Client: The target is a bacterial thioredoxin-like fold domain-containing protein.

Target sequence: MDTVSYPHKEVIEFINSSLIPLRARSDAQPLATDFNLKWTPTLIILDTEGKEHHRTVGFLSPEELIPSLLLGIAKVHFDLNAFKEALSYMEKILSDFPKSSMAPEAIYLKGVCQYKDTKNPKGLKEAYEQLQAKYPENEWTKRAYPYRLL

Starting binder: NSSDAEKFALLMQAFKSGEEVDVIRRAVYKAIRRKKEEEKKEGKPEKPFILMIYSEEEVKRAQ

Structure prediction before any mutation:
């Protein structure tokens, strides 16, 4: 596969293949709205019923933006109890963007998805072990701490 | 910084022909329903949506 890095082109191709884009101007007045819009740019991931599952505020580099959007898609599936699908996206984040700041959360949620899909707690313990080894001070490692005894 | 604004302006230009919605929730829901029917007629798999919030002034200024 082509690995040419044109960051804006890669993001455009990802959005076109994985999402359906909608555009909206920010309000002229900074008032609370249905989406609580306070900053631009803001990118909001919605499910097919229009419910928000994830947002990214401010512009991220392509190597951070794509894994952020993948995490948003994964959270759509996770929130809808589609744990096999959510797991697939977590694995894609970890495989394709292992250095992204989304990787600790992806490790955590992968473990949760494995548990919810199979009822086997081994995935939760492995998530803690991976998080403690690579990200010992990370918020997701702290959240995974109870899983160390499983 | 100006480089980040330029990158975002290019992103918005790439989706210039994309579905434009008002910032109210009802307009977003109507656009979602319309796009779902279009995708269904074309036999495409369902995909989640990305709502891209922008400032027209900032995008124009960065171009």
């Amino acid at each position: 596969m082509d690995t040419v890095s044109y960051p804006h082109k890669e993001v455009i191709e990802f959005i076109n293949s994985s999402l359906i884009p909608l555009r909206a101007r920010s309000d002229a007045q900074p008032l609370a709205t249905d989406f609580n819009l306070k900053w631009t740019p803001t990118l909001i991931i919605l499910d097919t019923e229009g419910k928000e599952h994830h947002r990214t505020v401010g512009f991220l580099s392509p190597e951070e933006l794509i894994p952020s959007l993948l995490l948003g898609i994964a959270k759509v599936h996770f929130d809808l109890n589609a744990f096999k699908e959510a797991l697939s996206y977590m694995e894609k984040i970890l495989s394709d963007f292992p250095k992204s700041s989304m990787a600790p959360e992806a490790i955590y949620l992968k473990g949760v998805c494995q548990y919810k899909d199979t009822k086997n707690p081994k995935g939760l313990k492995e998530a803690y072990e991976q998080l403690q080894a690579k990200y010992p001070e990370n918020e997701w490692t702290k959240r995974a701490y109870p899983y160390r005894l499983l | 910084n100006s480089s980040d604004a330029e990158k975002f302006a290019l992103l918005m230009q790439a989706f210039k022909s994309g579905e434009e919605v008002d910032v109210i929730r009802r307009a977003v829901y109507k656009a979602i329903r319309r796009k779902k029917e279009e995708e269904k007629k074309e036999g495409k798999p369902e995909k989640p949506f990305i709502l891209m919030i922008y400032s027209e002034e900032e995008v124009k200024r960065a171009q």

Consultant: All structures and binding effects here come from predictions of the complex, not from measurements.

Client: The first step is K7F/D22E. What happens?

Consultant: The modelled interaction gets much stronger, and this becomes the running best. In the binder's first helix, K7 has no stable contact, whereas F7 lies against target F59, L60 and L65. Loop residue 22 only grazes target A24 either way. The mutations arrive together, but an aromatic ring covering that hydrophobic patch is the likelier cause.

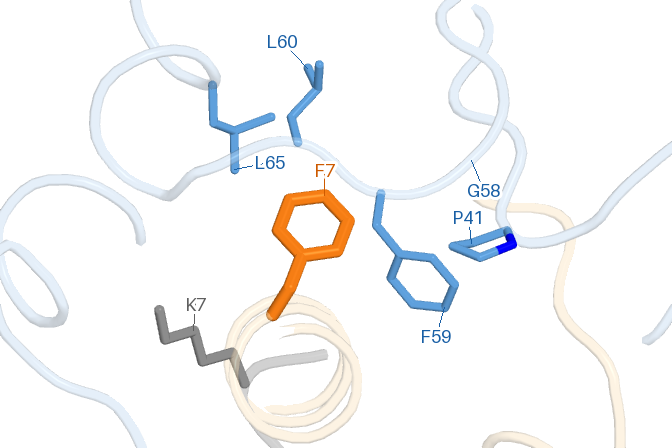
K7F near target F59, L60 and L65, with the old side chain gray, the new one orange and target residues blue. Each close-up shows one of several predicted models, with close polar atoms joined by dashes; the text counts only contacts that most of the models share.

Client: What does F7Q/L51V do?

Consultant: Computed binding goes down, so the running best stays. Polar Q7 keeps target F59 and hydrogen-bonds to the L60 backbone, but loses L65. On the binder's strand, the shorter V51 trades target R23 and F35 for L46. Either loss of nonpolar contact could be responsible.

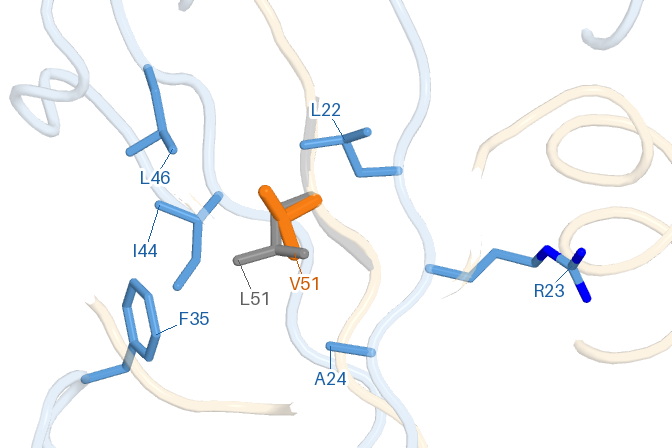
L51V among target L22, R23, F35, I44 and L46.

Client: And F15I/K16V, where the first helix ends?

Consultant: That is expected to hurt, and is dropped. Binder F15 nestles among target I15, P21, L22, R23 and L43. Isoleucine picks up I12 but keeps only I15 and P21 from that set, suggesting it fills the site less well. Binder K16 hardly meets the target, and V16 makes no lasting contact.

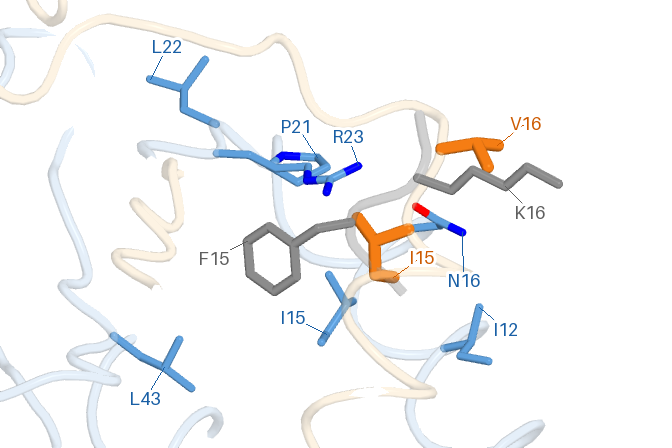
F15I/K16V beside target I12, I15, P21, L22, R23 and L43.

Client: How does E19L/F49V fare?

Consultant: It is a large predicted loss, and we discard it. In the binder's loop, L19 keeps the backbone bond to target R23 and adds L22. On the strand, V49 keeps its backbone bond to target L46 but gives up the ring's contacts with I20 and T48, which may be the costly part.

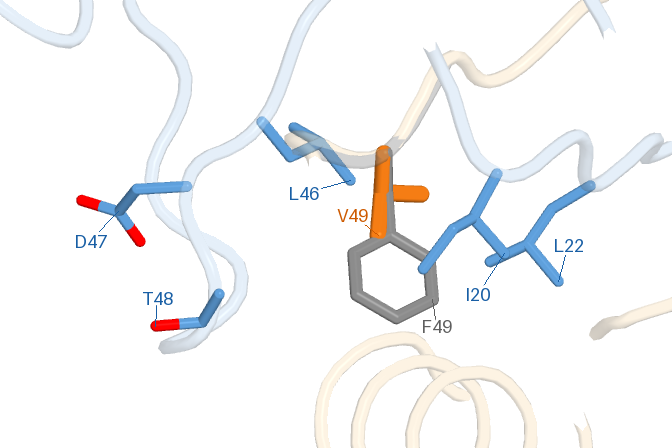
F49V with target I20, L22, L46 and T48.

Client: What about E20A/F49Y?

Consultant: The modelled interaction gets much weaker, so neither is kept. Binder A20 cannot form the salt bridge E20 makes with target R23. Y49 retains the phenylalanine's neighbors, though its hydroxyl may suit them poorly. The pose also shifts, taking binder F7 off target F59 and L60, so the blame is hard to assign.

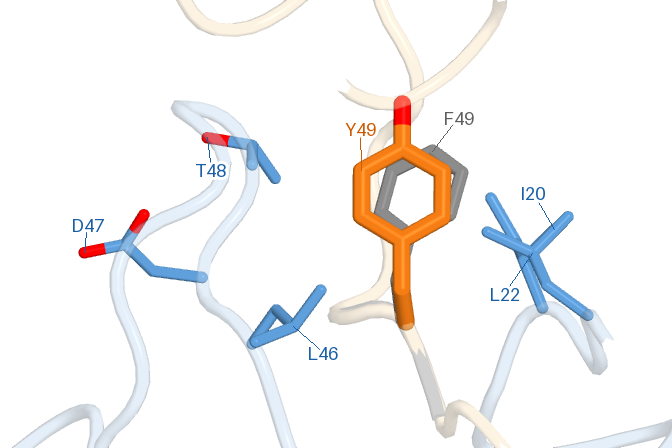
F49Y with target I20, L22, L46 and T48.

Client: Next is F49D/E56R.

Consultant: This is predicted to be severely damaging, and is set aside. No reliable arrangement of the complex emerges, so the new contacts are unknown. Plausibly, aspartate brings charge against target I20 and L22, while arginine in the binder's third helix turns the E56 salt bridge with target R25 into repulsion.

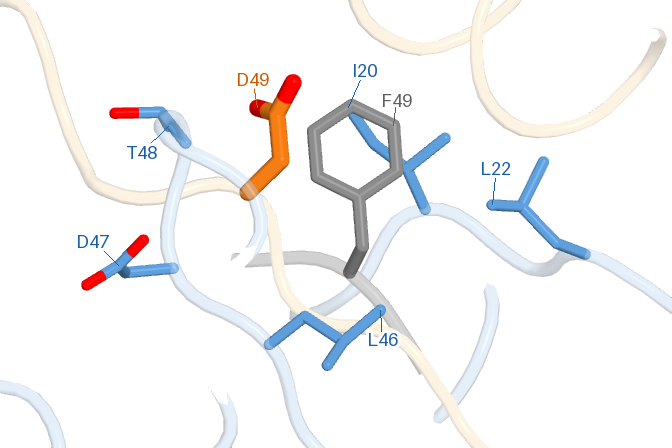
F49D near target I20, L22 and T48, with the variant laid onto the earlier design's pose.

Client: Where does E19D/I32N leave us?

Consultant: Computed binding falls sharply, leaving the running best unchanged. Binder D19 gains a salt bridge to target R23, but the backbone bond to it goes. In the second helix, I32 rests on target L46 and T48, whereas polar N32 merely brushes E49. The binder shifts too, perhaps because both anchors are gone.

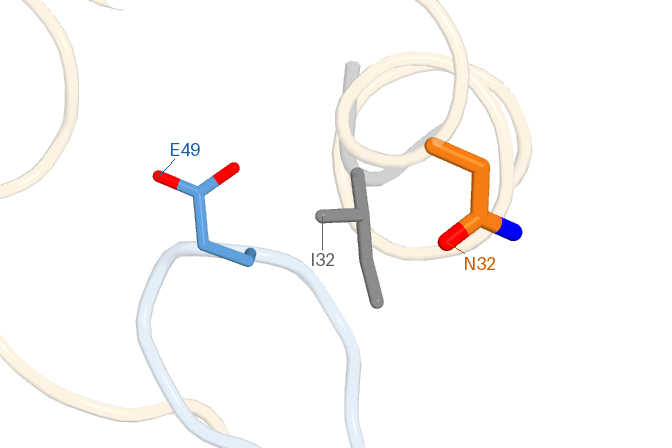
I32N near target E49, with the old binder laid onto the new pose.

Client: What comes of K47R/M52L?

Consultant: It is a predicted gain, and both mutations enter the running best. Just before the binder's strand, K47 hydrogen-bonds to the backbone of target N16 and S17, and R47 extends this to L19. Arginine's broad, donor-rich tip may suit that run of carbonyls. L52 keeps target L43 and the strand pairing but loses R23. Their separate contributions are unknown.

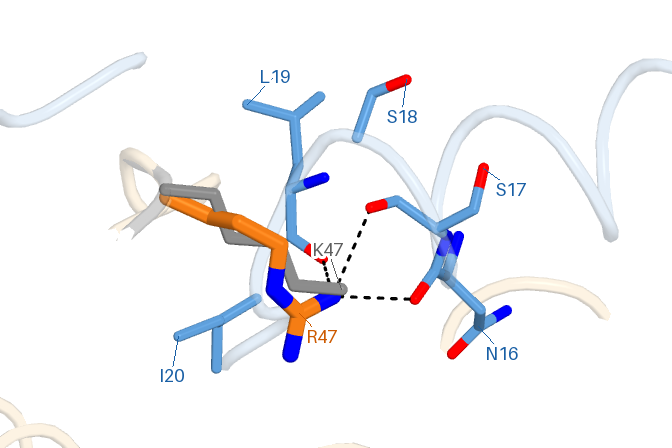
K47R alongside target N16, S17, S18, L19 and I20.

Client: How about S2M/E39R?

Consultant: Computed binding is essentially level, so they are not adopted. Near the binder's N-terminus, M2 reaches target P62, where serine had no steady partner. In the second helix, residue 39 leans on target I20 with either charge, suggesting that charge matters little there.

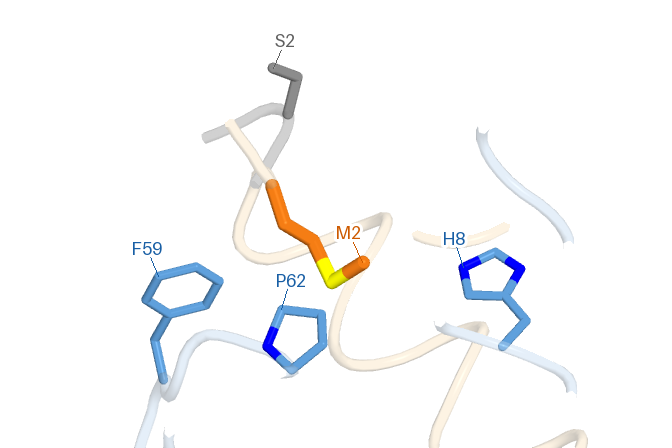
S2M near target H8, F59 and P62, with the old binder laid onto the new pose.

Client: And E22S/E58Y?

Consultant: The modelled interaction gets weaker, and we leave both out. Binder residue 22 still only skims target A24. In the third helix, E58 hydrogen-bonds to target T40 and touches P41, while tyrosine simply rests against T40. A carboxylate probably partners that threonine's hydroxyl better.

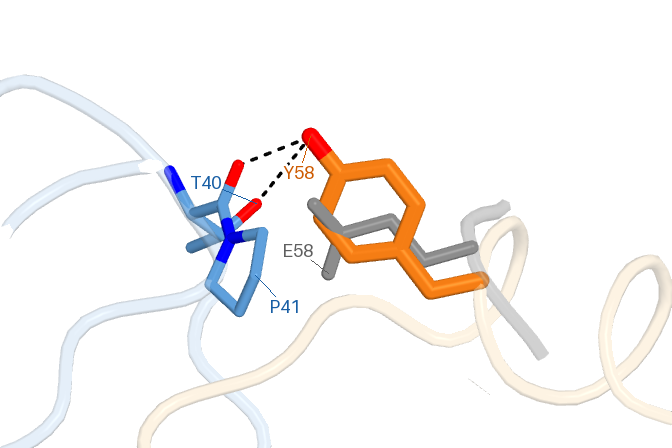
E58Y beside target T40 and P41.

Client: What is the outlook for F7L/K36P?

Consultant: They are expected to hurt, so the running best holds. Binder L7 keeps target F59 but exchanges Y6, L60 and L65 for S61 and P62. P36 loses the lysine's contact with target T48 and its salt bridge to E49, and proline may also strain the second helix.

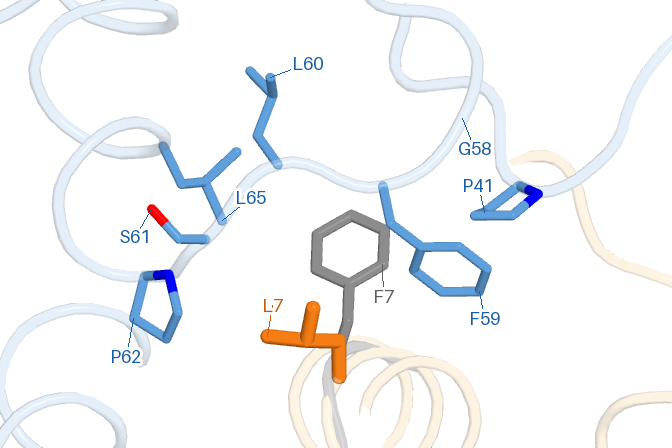
F7L among target F59, L60, S61, P62 and L65.

Client: What of V21A/I24T, both in the loop after the first helix?

Consultant: They are predicted to be tolerated, but bring no gain and are not kept. Binder residue 21 bonds to target R23 through its backbone, which alanine does just as well. T24 gives up target Q29 and only grazes D34 and F35, apparently at little cost.

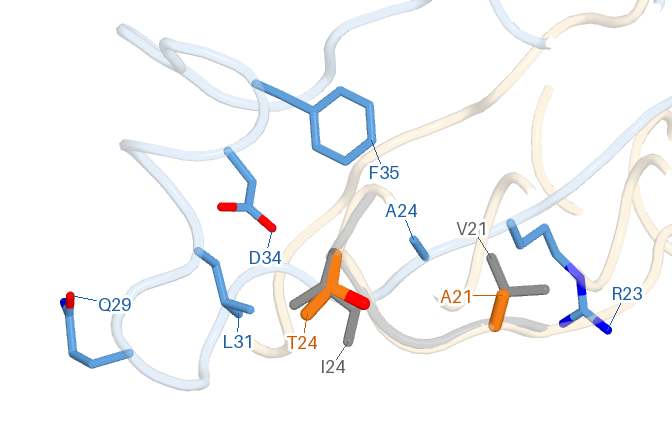
V21A/I24T near target R23, Q29, D34 and F35.

Client: How does L10F/L11R turn out?

Consultant: Computed binding goes down steeply, and the pair is discarded. In the first helix, F10 keeps target H8, V11 and I12 but loses Y6. Binder L11 sits on target P41 and L43, and arginine leaves them for F59 and the G58 backbone. Vacating that nonpolar site seems the likelier problem.

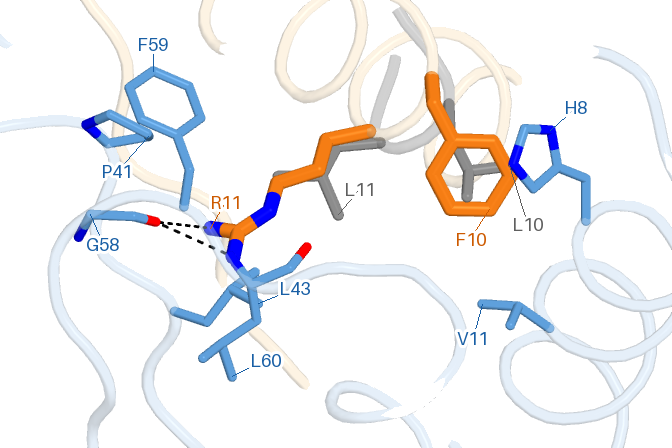
L10F/L11R with target H8, V11, P41, L43, G58 and F59.

Client: And S3N/A14V, in the same helix?

Consultant: That is a predicted loss, so we keep the running best. Binder residue 3 touches target F59 either way. V14 still meets target I12 and I15, but the hydrogen bonds from binder residues 14 and 17 to target N16 disappear. A branched side chain may be too bulky here.

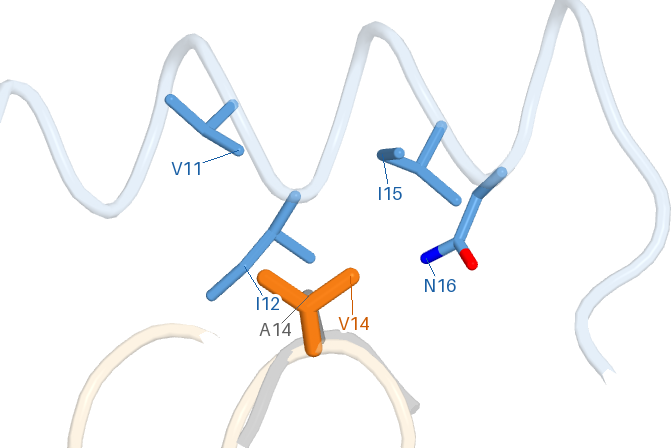
A14V beside target V11, I12, I15 and N16.

Client: What does S2M/V23L give?

Consultant: The modelled interaction hardly changes, and neither is carried forward. Binder M2 touches target H8 and P62. In the loop, L23 keeps target A24 and F35 and swaps R25 for S26 and Q29. Contacts lost elsewhere, including binder L11 on target L43, may offset the additions.

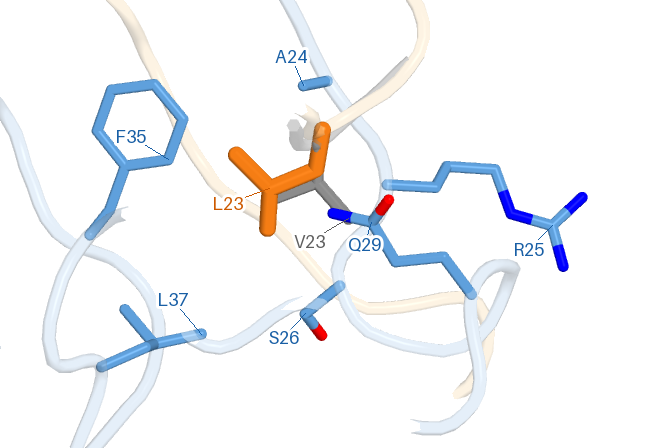
V23L among target A24, R25, S26, Q29 and F35.

Client: Next, R25W/L52F?

Consultant: A large predicted loss follows, so both are dropped. At the start of the second helix, W25 keeps the arginine's contacts with target D34 and F35. Binder F52 keeps the strand pairing and adds target R23. These contacts don't explain the result, though crowding is possible, as binder L11 loses target P41 and binder I50 loses L69.

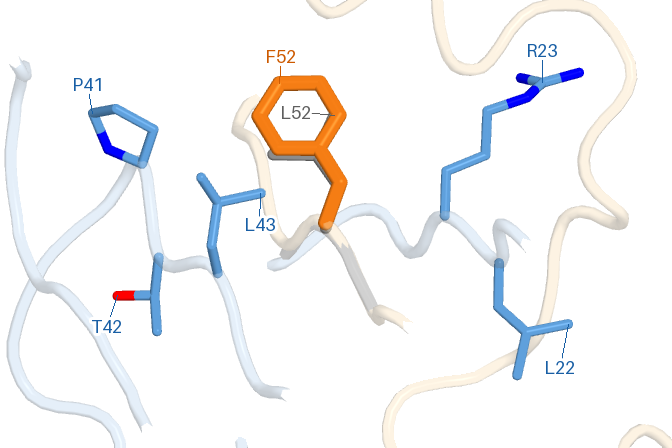
L52F near target L22, R23, P41, T42 and L43.

Client: How does F15Y/I53V compare?

Consultant: The modelled interaction is far weaker, and the running best stands. Binder Y15 loses target I15 and brings a hydroxyl into largely nonpolar surroundings. On the strand, V53 keeps target L37 but no longer reaches S26 or F35. Either could account for the drop.

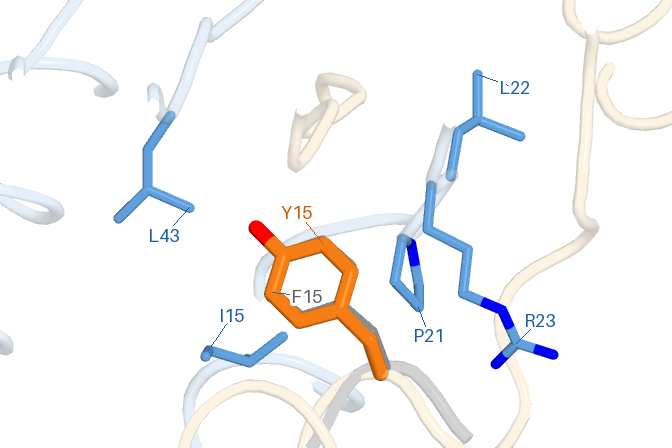
F15Y among target I15, P21, L22, R23 and L43.

Client: And F7V/L10I?

Consultant: The pair is predicted to be tolerated, without displacing the running best. Binder V7 touches target F59 and P62, losing Y6, L60 and L65, while I10 keeps only H8 and V11. Binder F8 now meets target F59, which may compensate. So a ring at position 7 does not appear essential.

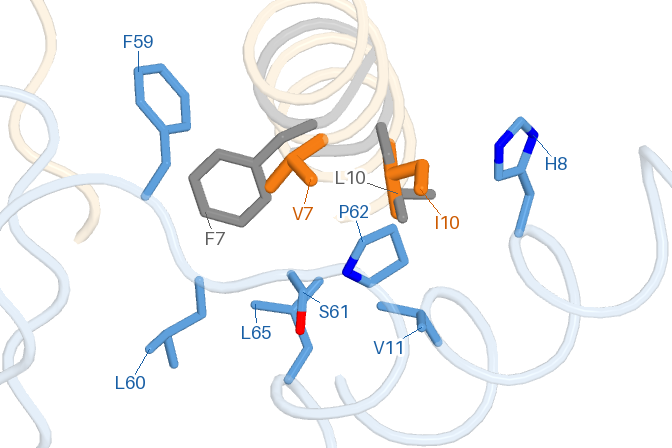
F7V/L10I near target H8, V11, F59, L60, P62 and L65.

Client: Which design is best overall?

Consultant: The one carrying K7F/D22E/K47R/M52L. Its computed binding is far above the starting binder's, and its interface is predicted with confidence.

Final binder: NSSDAEFFALLMQAFKSGEEVEVIRRAVYKAIRRKKEEEKKEGKPERPFILLIYSEEEVKRAQ

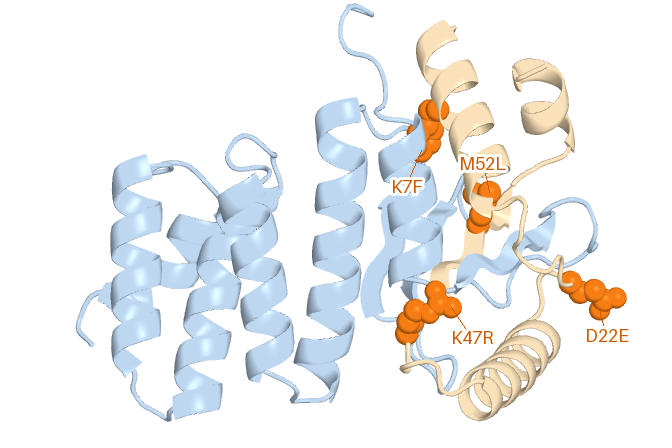
The whole final complex, with the target pale blue, the binder pale orange and side chains that differ from the start as orange spheres.

Client: What does this target want from a binder?

Consultant: The predictions favor a strand, binder residues 49 to 54, that pairs with the target's backbone on both sides and carries nonpolar side chains such as F49, L51, L52 and I53. In the first helix, they favor a hydrophobic residue at 7 facing target F59, leucine at 11, a small residue at 14 and phenylalanine at 15. Around this core, they favor binder I32 against target L46, R47 along the backbone of target N16 to L19, and acidic binder residues at 20, 56 and 58 for target R23, R25 and T40.

Since the mutations come in pairs, individual effects remain inferences. The predictions argue against replacing binder F15, E19 or F49, even conservatively, and against polar side chains at 11 or 32, a ring at 52 or proline at 36. Binder positions 2, 21, 23, 24 and 39 look more forgiving, though the changes there bring no computed gain.